Fitting an antibody to a charged and aromatic protein surface

The site on this target, a nonstructural protein, poses a problem of mixed chemistry. Acidic and basic side chains sit side by side, close to exposed aromatic rings, so a binder must complement both charges while covering nonpolar surface.

Target sequence: MTQTLYSIYDSVSQLHTAPAPFVNEATAIRSFANLINNDDSPYAINYRDYSLFRIGEWKDSAGTVTPFPAPEFVVSGRDVLQRGDEEDVRNSI

Starting antibody Fv: VH: EVKLVESGGGLVQPGGSLSLSCAASGFTFSNYRMTWVRQPPGKALEWLALILSPRLGSTTEYSASVKGRFTISRDNSQSILYLQMNALRAEDSATYYCTREDYLTFTFAYWGQGTTLTVSS VL: DIQMTQSPASLSVSVGETVTITCRATKNISKGLAWYQQKQGRSPQLLVYAASKLVDGVPSRFSGSGSGTQFSLRINSLQSEDFGNYYCQHDYSRRETFGGGTKLEIK

The two are predicted to dock like this:
Amino acid sequence: MTQTLYSIYDSVSQLHTAPAPFVNEATAIRSFANLINNDDSPYAINYRDYSLFRIGEWKDSAGTVTPFPAPEFVVSGRDVLQRGDEEDVRNSI
Amino acid sequence: EVKLVESGGGLVQPGGSLSLSCAASGFTFSNYRMTWVRQPPGKALEWLALILSPRLGSTTEYSASVKGRFTISRDNSQSILYLQMNALRAEDSATYYCTREDYLTFTFAYWGQGTTLTVSS
Amino acid sequence: DIQMTQSPASLSVSVGETVTITCRATKNISKGLAWYQQKQGRSPQLLVYAASKLVDGVPSRFSGSGSGTQFSLRINSLQSEDFGNYYCQHDYSRRETFGGGTKLEIK
Repeated sequence: MTQTLYSIYDSVSQLHTAPAPFVNEATAIRSFANLINNDDSPYAINYRDYSLFRIGEWKDSAGTVTPFPAPEFVVSGRDVLQRGDEEDVRNSI
Repeated sequence: EVKLVESGGGLVQPGGSLSLSCAASGFTFSNYRMTWVRQPPGKALEWLALILSPRLGSTTEYSASVKGRFTISRDNSQSILYLQMNALRAEDSATYYCTREDYLTFTFAYWGQGTTLTVSS
Repeated sequence: DIQMTQSPASLSVSVGETVTITCRATKNISKGLAWYQQKQGRSPQLLVYAASKLVDGVPSRFSGSGSGTQFSLRINSLQSEDFGNYYCQHDYSRRETFGGGTKLEIK
């Protein structure tokens, strides 16, 4: 099967996290949103610094990675932050 | 290069309707939230409406001044942003800009040249 | 909605002078504030983001400061190209409202 690889970009360090495969993009966004909205995580404190990117595809049958021509922006930490009175994030994730 | 080109402005009578469009190029349109901002002649910039990416359900927000009268929408296959404006009033006369945010700065880094709406009898 | 109160509304000054424009928010917006310059007949251009971070290519005579509810844009040693309109804007919530603007004119 082929899965899309996602990483989290930190604009302060200018580095991406190690990439991880996800079943689909909705699950990648949900995973990122959970990190941003966990009050105890460094992602929540500095949510403005973090963005989710997609970078390539993973084939488990071949053990191969096929990169996209460039990393593609998906959503920002600000986009997925829940503040109770601003938006219904459930419709997006 | 990122380009945004608004069109569809013109002269409309009070109570009339008009649809604006913004053609986007140079970036993956569907990945970004998009925003309309207007500026009446000689007056301040006014934030009007946004639409989030399809990944976030294309959720919309409106300023109180236009909610219920204006509808923002997007055609991601053609990379076009729309603003449907109904029940137009004289105070809606302005230059209308479409904008795209930069994900690093959270600012309106990219603007079109604007399209002008005049509402007068 | 978060309202942004910008002052002064207009300012008439000479080249070489130093000016300060202020912006107040009705809610704590942390550092989620941007400053734009708009010259007559043109689209706005970003100068400062995150209250104090200068966009690449913007002259160092511009500086932003503030946090919470009170913010300032300072322009040292004004140049002729600096005359125009200035706007603050918050990015703290989805409804990213602008200040009322400051018209900076040559005396």

Numbering is sequential along each chain, not by an antibody convention. All structures and outcomes here come from computation, not from an assay. Each variant carries one swap and is compared with the incumbent, the best design up to that point.

1. Problem: What follows from R to K at heavy-chain position 33, in CDR-H1? Solution: The variant ranks worse and is dropped. The arginine forms a salt bridge with target D79, despite lying near the like-charged target R78. With lysine, the complex cannot be placed reliably, so any explanation is tentative: positive charge alone may not replace arginine's reach and shape.

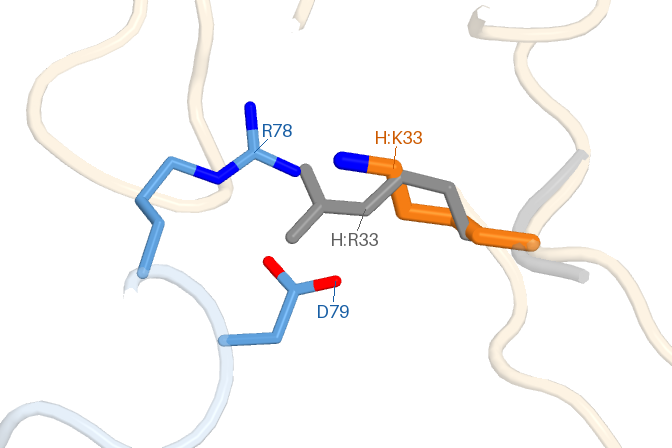
Heavy-chain R33K near target R78 and D79, with the old side chain gray, the new one orange and target residues blue. The close-ups each come from a single predicted structure, whose polar contacts are dashed; some don't hold up in repeat predictions, and the text doesn't count them.

2. Problem: How does G to Y at light-chain position 32, in CDR-L1, fare? Solution: The modelled interface improves greatly, and this variant becomes the incumbent. Glycine only grazes target R48, whereas tyrosine lies against it and hydrogen-bonds to target D49. The pose shifts: light-chain K31 gains a salt bridge with target D49, while light-chain D91 loses its bridge with target R48. A ring with a hydroxyl plausibly suits this pair of opposite charges, offering a flat face to one and a hydrogen-bond donor to the other.

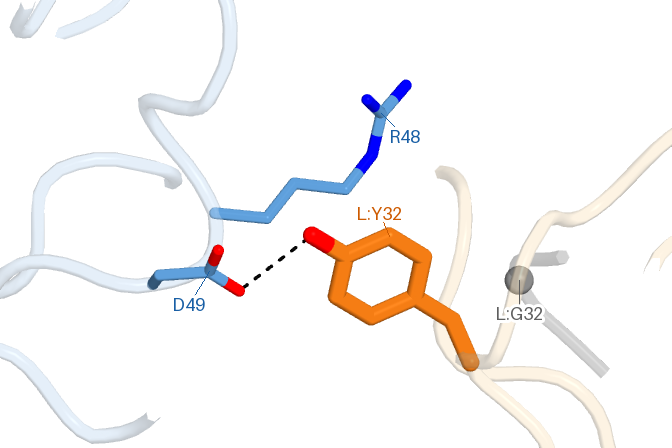
Light-chain G32Y near target R48 and D49.

3. Problem: What does L to H do at heavy-chain position 104, in CDR-H3? Solution: The calculation disfavors it, and the incumbent stays. Leucine rests against target Y9, but histidine loses that contact and merely brushes target S11. In this loop, the swap appears to give up nonpolar packing for little return.

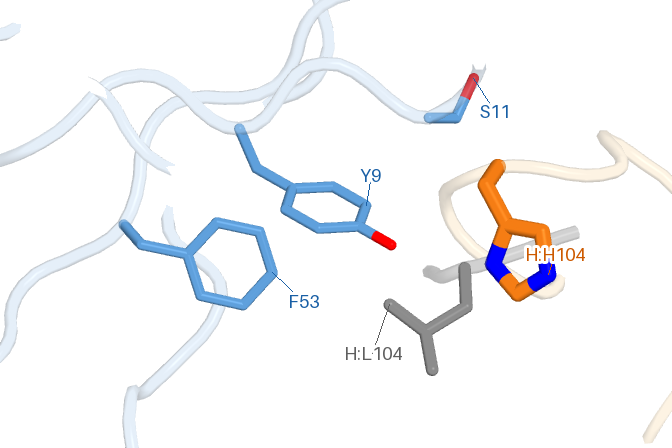
Heavy-chain L104H near target Y9, S11 and F53.

4. Problem: What happens with R to Y at light-chain position 94, in CDR-L3? Solution: The swap is predicted to destabilize the complex severely and is discarded. The arginine's backbone hydrogen-bonds to target D85. Tyrosine instead hydrogen-bonds to the backbone of target R78 and leans on target R83, while heavy-chain E61 gains a salt bridge with that same R83. These additions do not explain the decline; removing a positive charge near the target's acidic tail might.

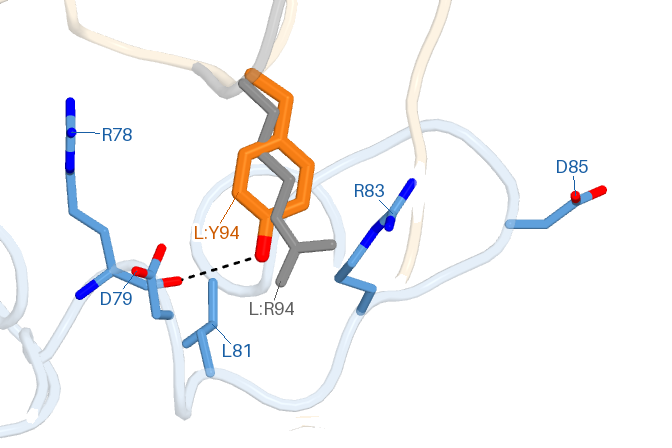
Light-chain R94Y near target R78, D79, L81, R83 and D85.

5. Problem: What is the effect of K to Y at light-chain position 27, in CDR-L1? Solution: The ranking is about the same, so the incumbent remains. Lysine skims target D88, V89 and S92. Tyrosine settles against the latter two, and light-chain I2 and Y92 also meet target V89. Extra packing on this end of the target seems to add little.

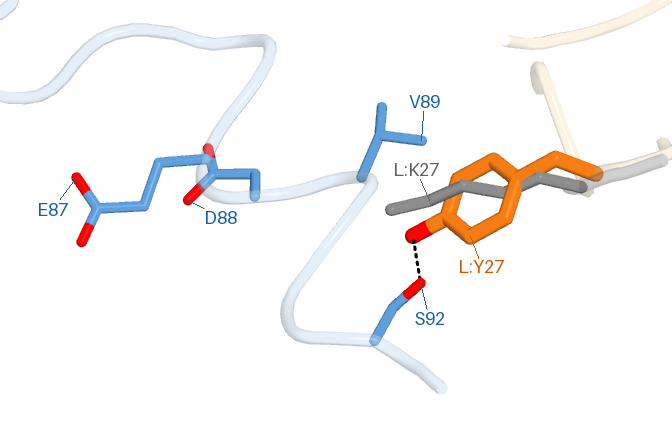
Light-chain K27Y near target E87, D88, V89 and S92.

6. Problem: How does the complex respond to L to M at heavy-chain position 56, in CDR-H2? Solution: The predicted effect is neutral, and leucine stays. Both side chains contact target V75 and D79. Methionine also reaches target V80, but heavy-chain L52 loses touch with target D79. Either nonpolar side chain apparently serves here.

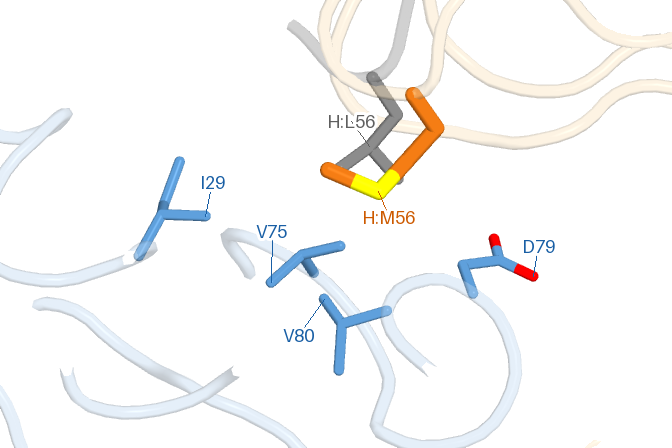
Heavy-chain L56M near target I29, V75, D79 and V80.

7. Problem: What comes of D to E at light-chain position 91, in CDR-L3? Solution: The calculation shows no real preference, so the swap is not kept. Aspartate makes only glancing contact with target R78, and glutamate does likewise with target R48 and R78. Lengthening the acid yields no firm salt bridge with either arginine.

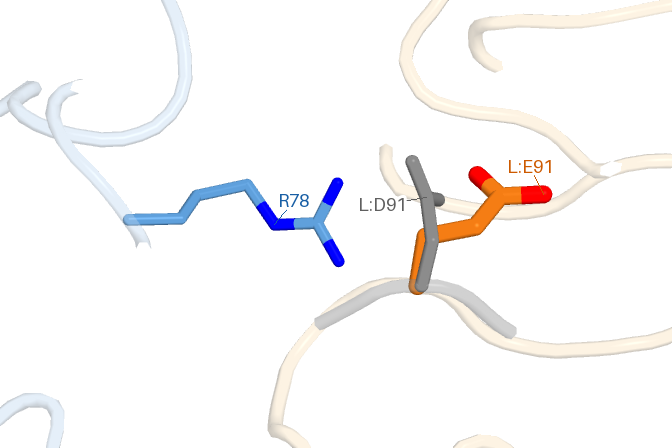
Light-chain D91E near target R78.

8. Problem: Where does R to L at light-chain position 94 lead? Solution: The variant ranks far worse and is set aside. Leucine lies against target R83, and the backbone hydrogen bond to target D85 disappears. Both an aromatic and an aliphatic replacement lose that bond and the positive charge, suggesting that arginine helps hold this loop near the acidic tail.

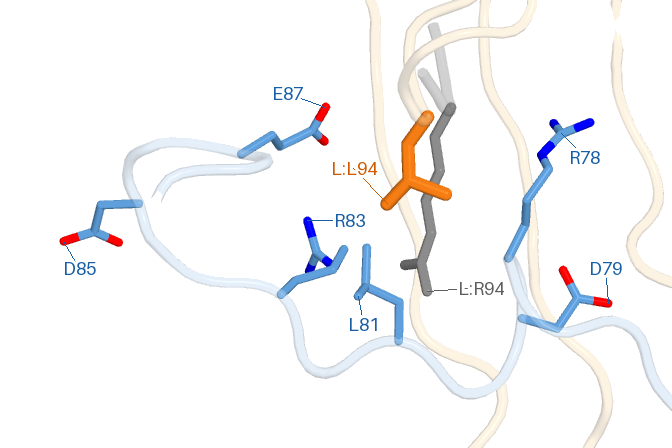
Light-chain R94L near target R78, D79, L81, R83, D85 and E87.

9. Problem: How does Y to P at heavy-chain position 103, in CDR-H3, turn out? Solution: It is favored by the calculation and gives a new incumbent. Proline keeps tyrosine's contacts with target F53 and F73. Nearby, heavy-chain L104 now meets target F53 and heavy-chain F106 meets target S11, although heavy-chain E101 loses its salt bridge with target R78. Proline's compact ring sits well against aromatic faces, and its restricted backbone may position the loop more suitably.

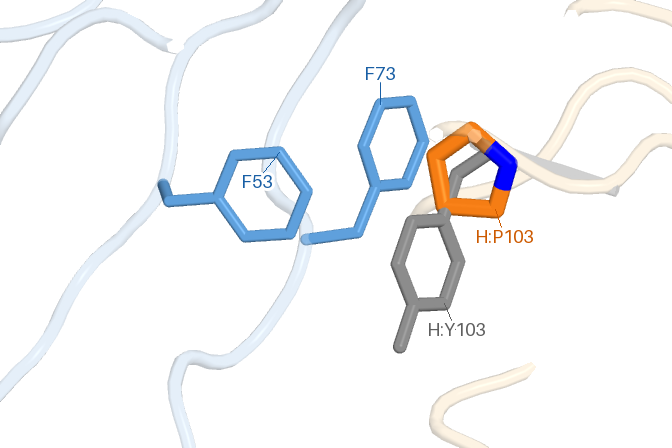
Heavy-chain Y103P near target F53 and F73.

10. Problem: With heavy-chain P103 present, what does L to H do at heavy-chain position 104? Solution: The predicted effect is positive, and the variant takes over as incumbent. Histidine contacts target Y9 and F53, as leucine does, and heavy-chain E101 regains its salt bridge with target R78. The same swap ranks worse in variant 3, where histidine misses target Y9. Only the neighboring proline distinguishes the two backgrounds, so it probably lets the histidine ring sit against these aromatics.

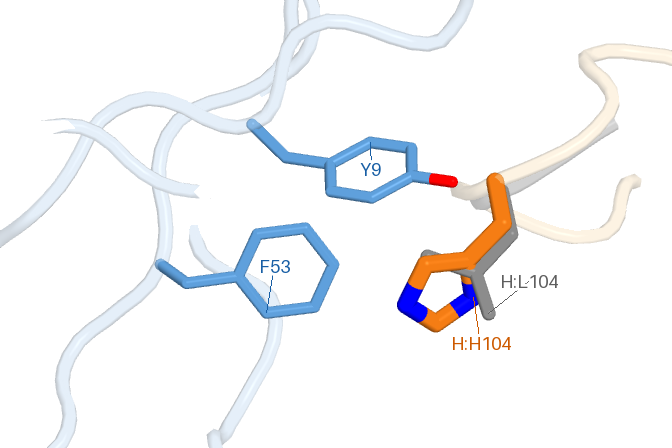
Heavy-chain L104H near target Y9 and F53.

11. Problem: What results from Y to Q at light-chain position 32? Solution: The modelled interface deteriorates sharply, and tyrosine is retained. Glutamine still contacts target R48 but loses both the packing and the hydrogen bond with target D49. The pose moves, and heavy-chain P103 parts from target S51 and F53. Light-chain D91 recovers its salt bridge with target R48, which does not compensate. A flexible polar side chain seems unable to brace the interface as the ring does.

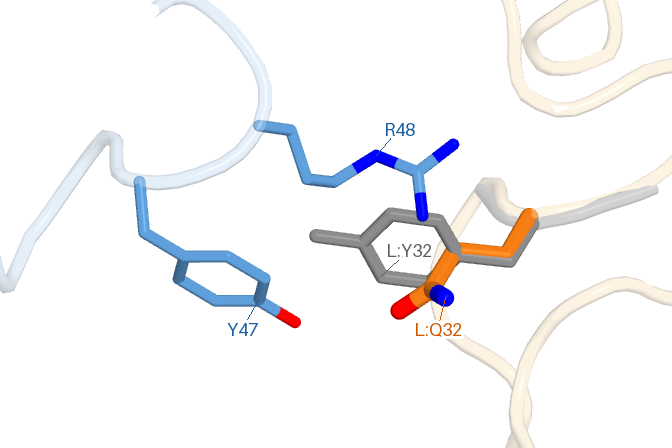
Light-chain Y32Q near target Y47 and R48, with the old binder laid onto the new pose.

12. Problem: What does K to R bring at light-chain position 53, in CDR-L2? Solution: The ranking hardly moves, and the incumbent holds. Lysine lightly touches target S11, V12 and Q14. Arginine hydrogen-bonds to the backbones of the first two and to target Q14. These bonds may be worth little because water can satisfy the same groups.

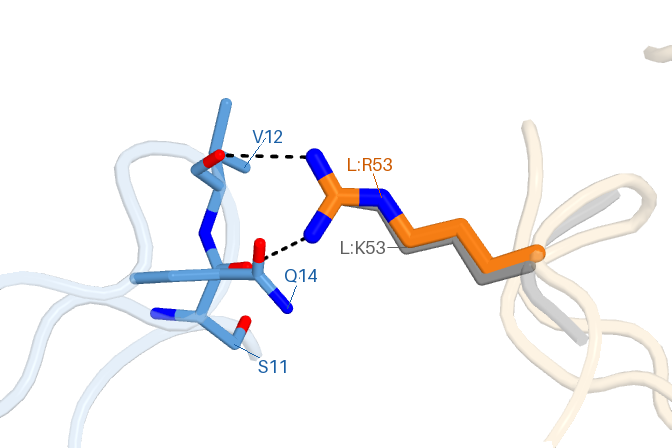
Light-chain K53R near target S11, V12 and Q14.

13. Problem: How does Y to P at light-chain position 32 compare? Solution: It is strongly disfavored by the calculation and goes no further. Proline touches target R48 but lacks tyrosine's hold on target D49. The pose shifts, again separating heavy-chain P103 from target S51 and F53. Glycine, glutamine and proline all miss target D49, which suggests that tyrosine's advantage lies in engaging it together with target R48.

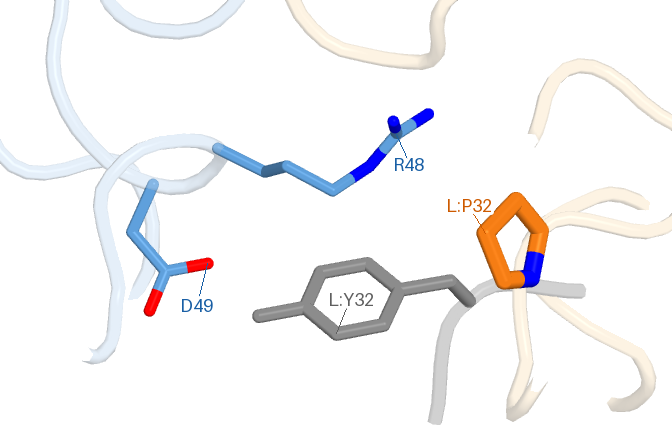
Light-chain Y32P near target R48 and D49.

14. Problem: What follows from K to Y at light-chain position 31, in CDR-L1? Solution: Predicted stability is essentially unchanged, so lysine stays. Its salt bridge with target D49 gives way to a hydrogen bond from tyrosine, and heavy-chain F106 picks up target S11. A neutral donor appears to serve about as well as a charged one.

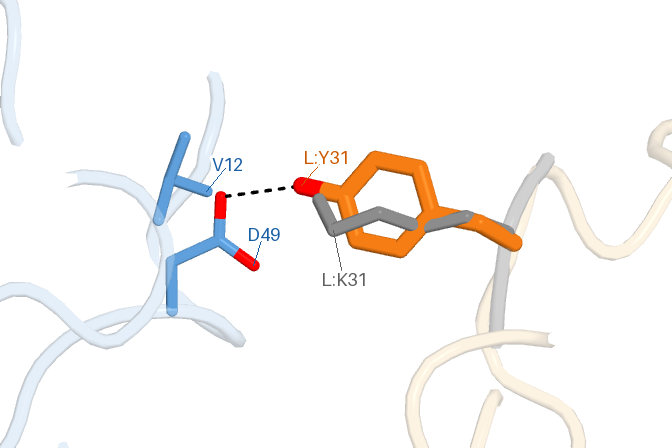
Light-chain K31Y near target V12 and D49.

15. Problem: What is the effect of S to D at light-chain position 93, in CDR-L3? Solution: The variant ranks level with the incumbent and is not adopted. Serine grazes target E86, while aspartate has no lasting target contact. Target R78 gains a salt bridge with light-chain D91 and loses those with heavy-chain E101 and light-chain E96, hinting that its acidic partners can substitute for one another.

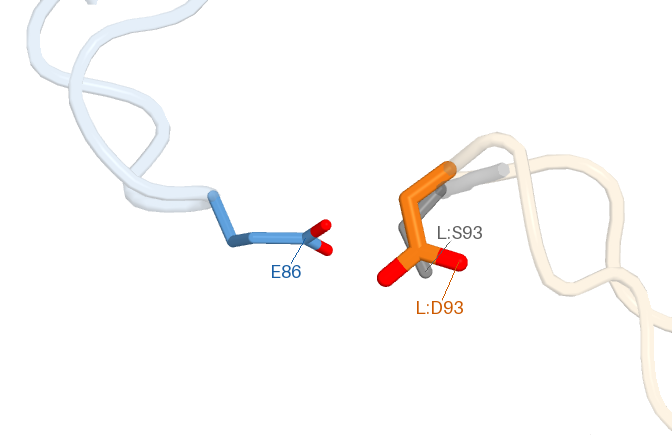
Light-chain S93D near target E86.

16. Problem: What happens with D to S at light-chain position 91? Solution: The modelled interface is about as good as before, and the incumbent stands. Aspartate hydrogen-bonds through its backbone to target R78, whereas serine only skims target R48 and R78. With glutamate also tolerated earlier, this position seems to require neither a precise length nor a negative charge.

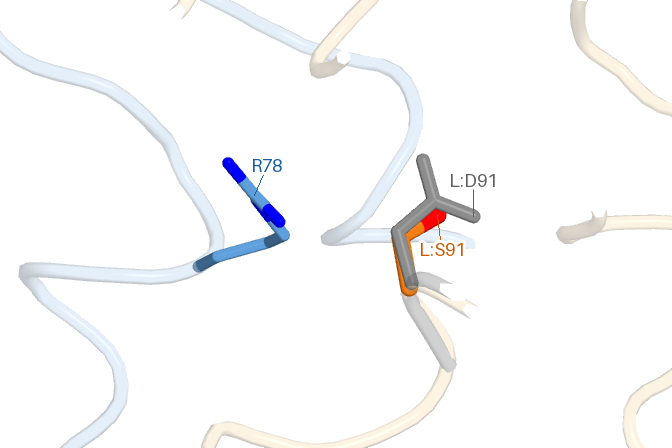
Light-chain D91S near target R78.

The best design overall is variant 10, which carries light-chain G32Y with heavy-chain Y103P and L104H. It ranks far better than the start, and its interface is predicted with confidence.

Final design: VH: EVKLVESGGGLVQPGGSLSLSCAASGFTFSNYRMTWVRQPPGKALEWLALILSPRLGSTTEYSASVKGRFTISRDNSQSILYLQMNALRAEDSATYYCTREDPHTFTFAYWGQGTTLTVSS VL: DIQMTQSPASLSVSVGETVTITCRATKNISKYLAWYQQKQGRSPQLLVYAASKLVDGVPSRFSGSGSGTQFSLRINSLQSEDFGNYYCQHDYSRRETFGGGTKLEIK

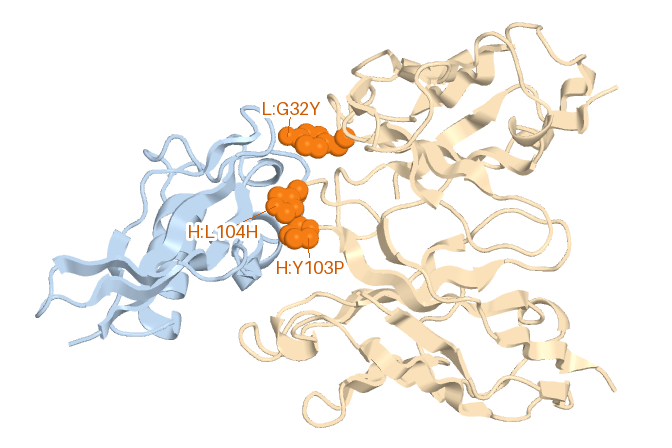
The whole final complex, with the target pale blue, the binder pale orange and side chains that differ from the start as orange spheres.

What this target wants, as far as the predictions go, is ring-shaped side chains in two places. They favor tyrosine at light-chain 32, spanning target R48 and D49. They also favor proline at heavy-chain 103 against target F53 and F73, with histidine at heavy-chain 104 against target Y9 and F53, but only when that proline is present. Arginine is preferred at heavy-chain 33, opposite target D79, and at light-chain 94, although the latter is not among the final model's firm contacts.

The modelled interface also includes heavy-chain R55 paired with target E25, heavy-chain F106 against target D49, Y50, S51 and R78, and heavy-chain E101 and light-chain E96 paired with target R78. These positions are never swapped, so their importance is untested. Light-chain 27, 31, 53, 91 and 93 and heavy-chain 56 tolerate the swaps tried. The predictions argue against glycine, glutamine or proline at light-chain 32, lysine at heavy-chain 33, and tyrosine or leucine at light-chain 94, and against assuming that added contacts make a better design.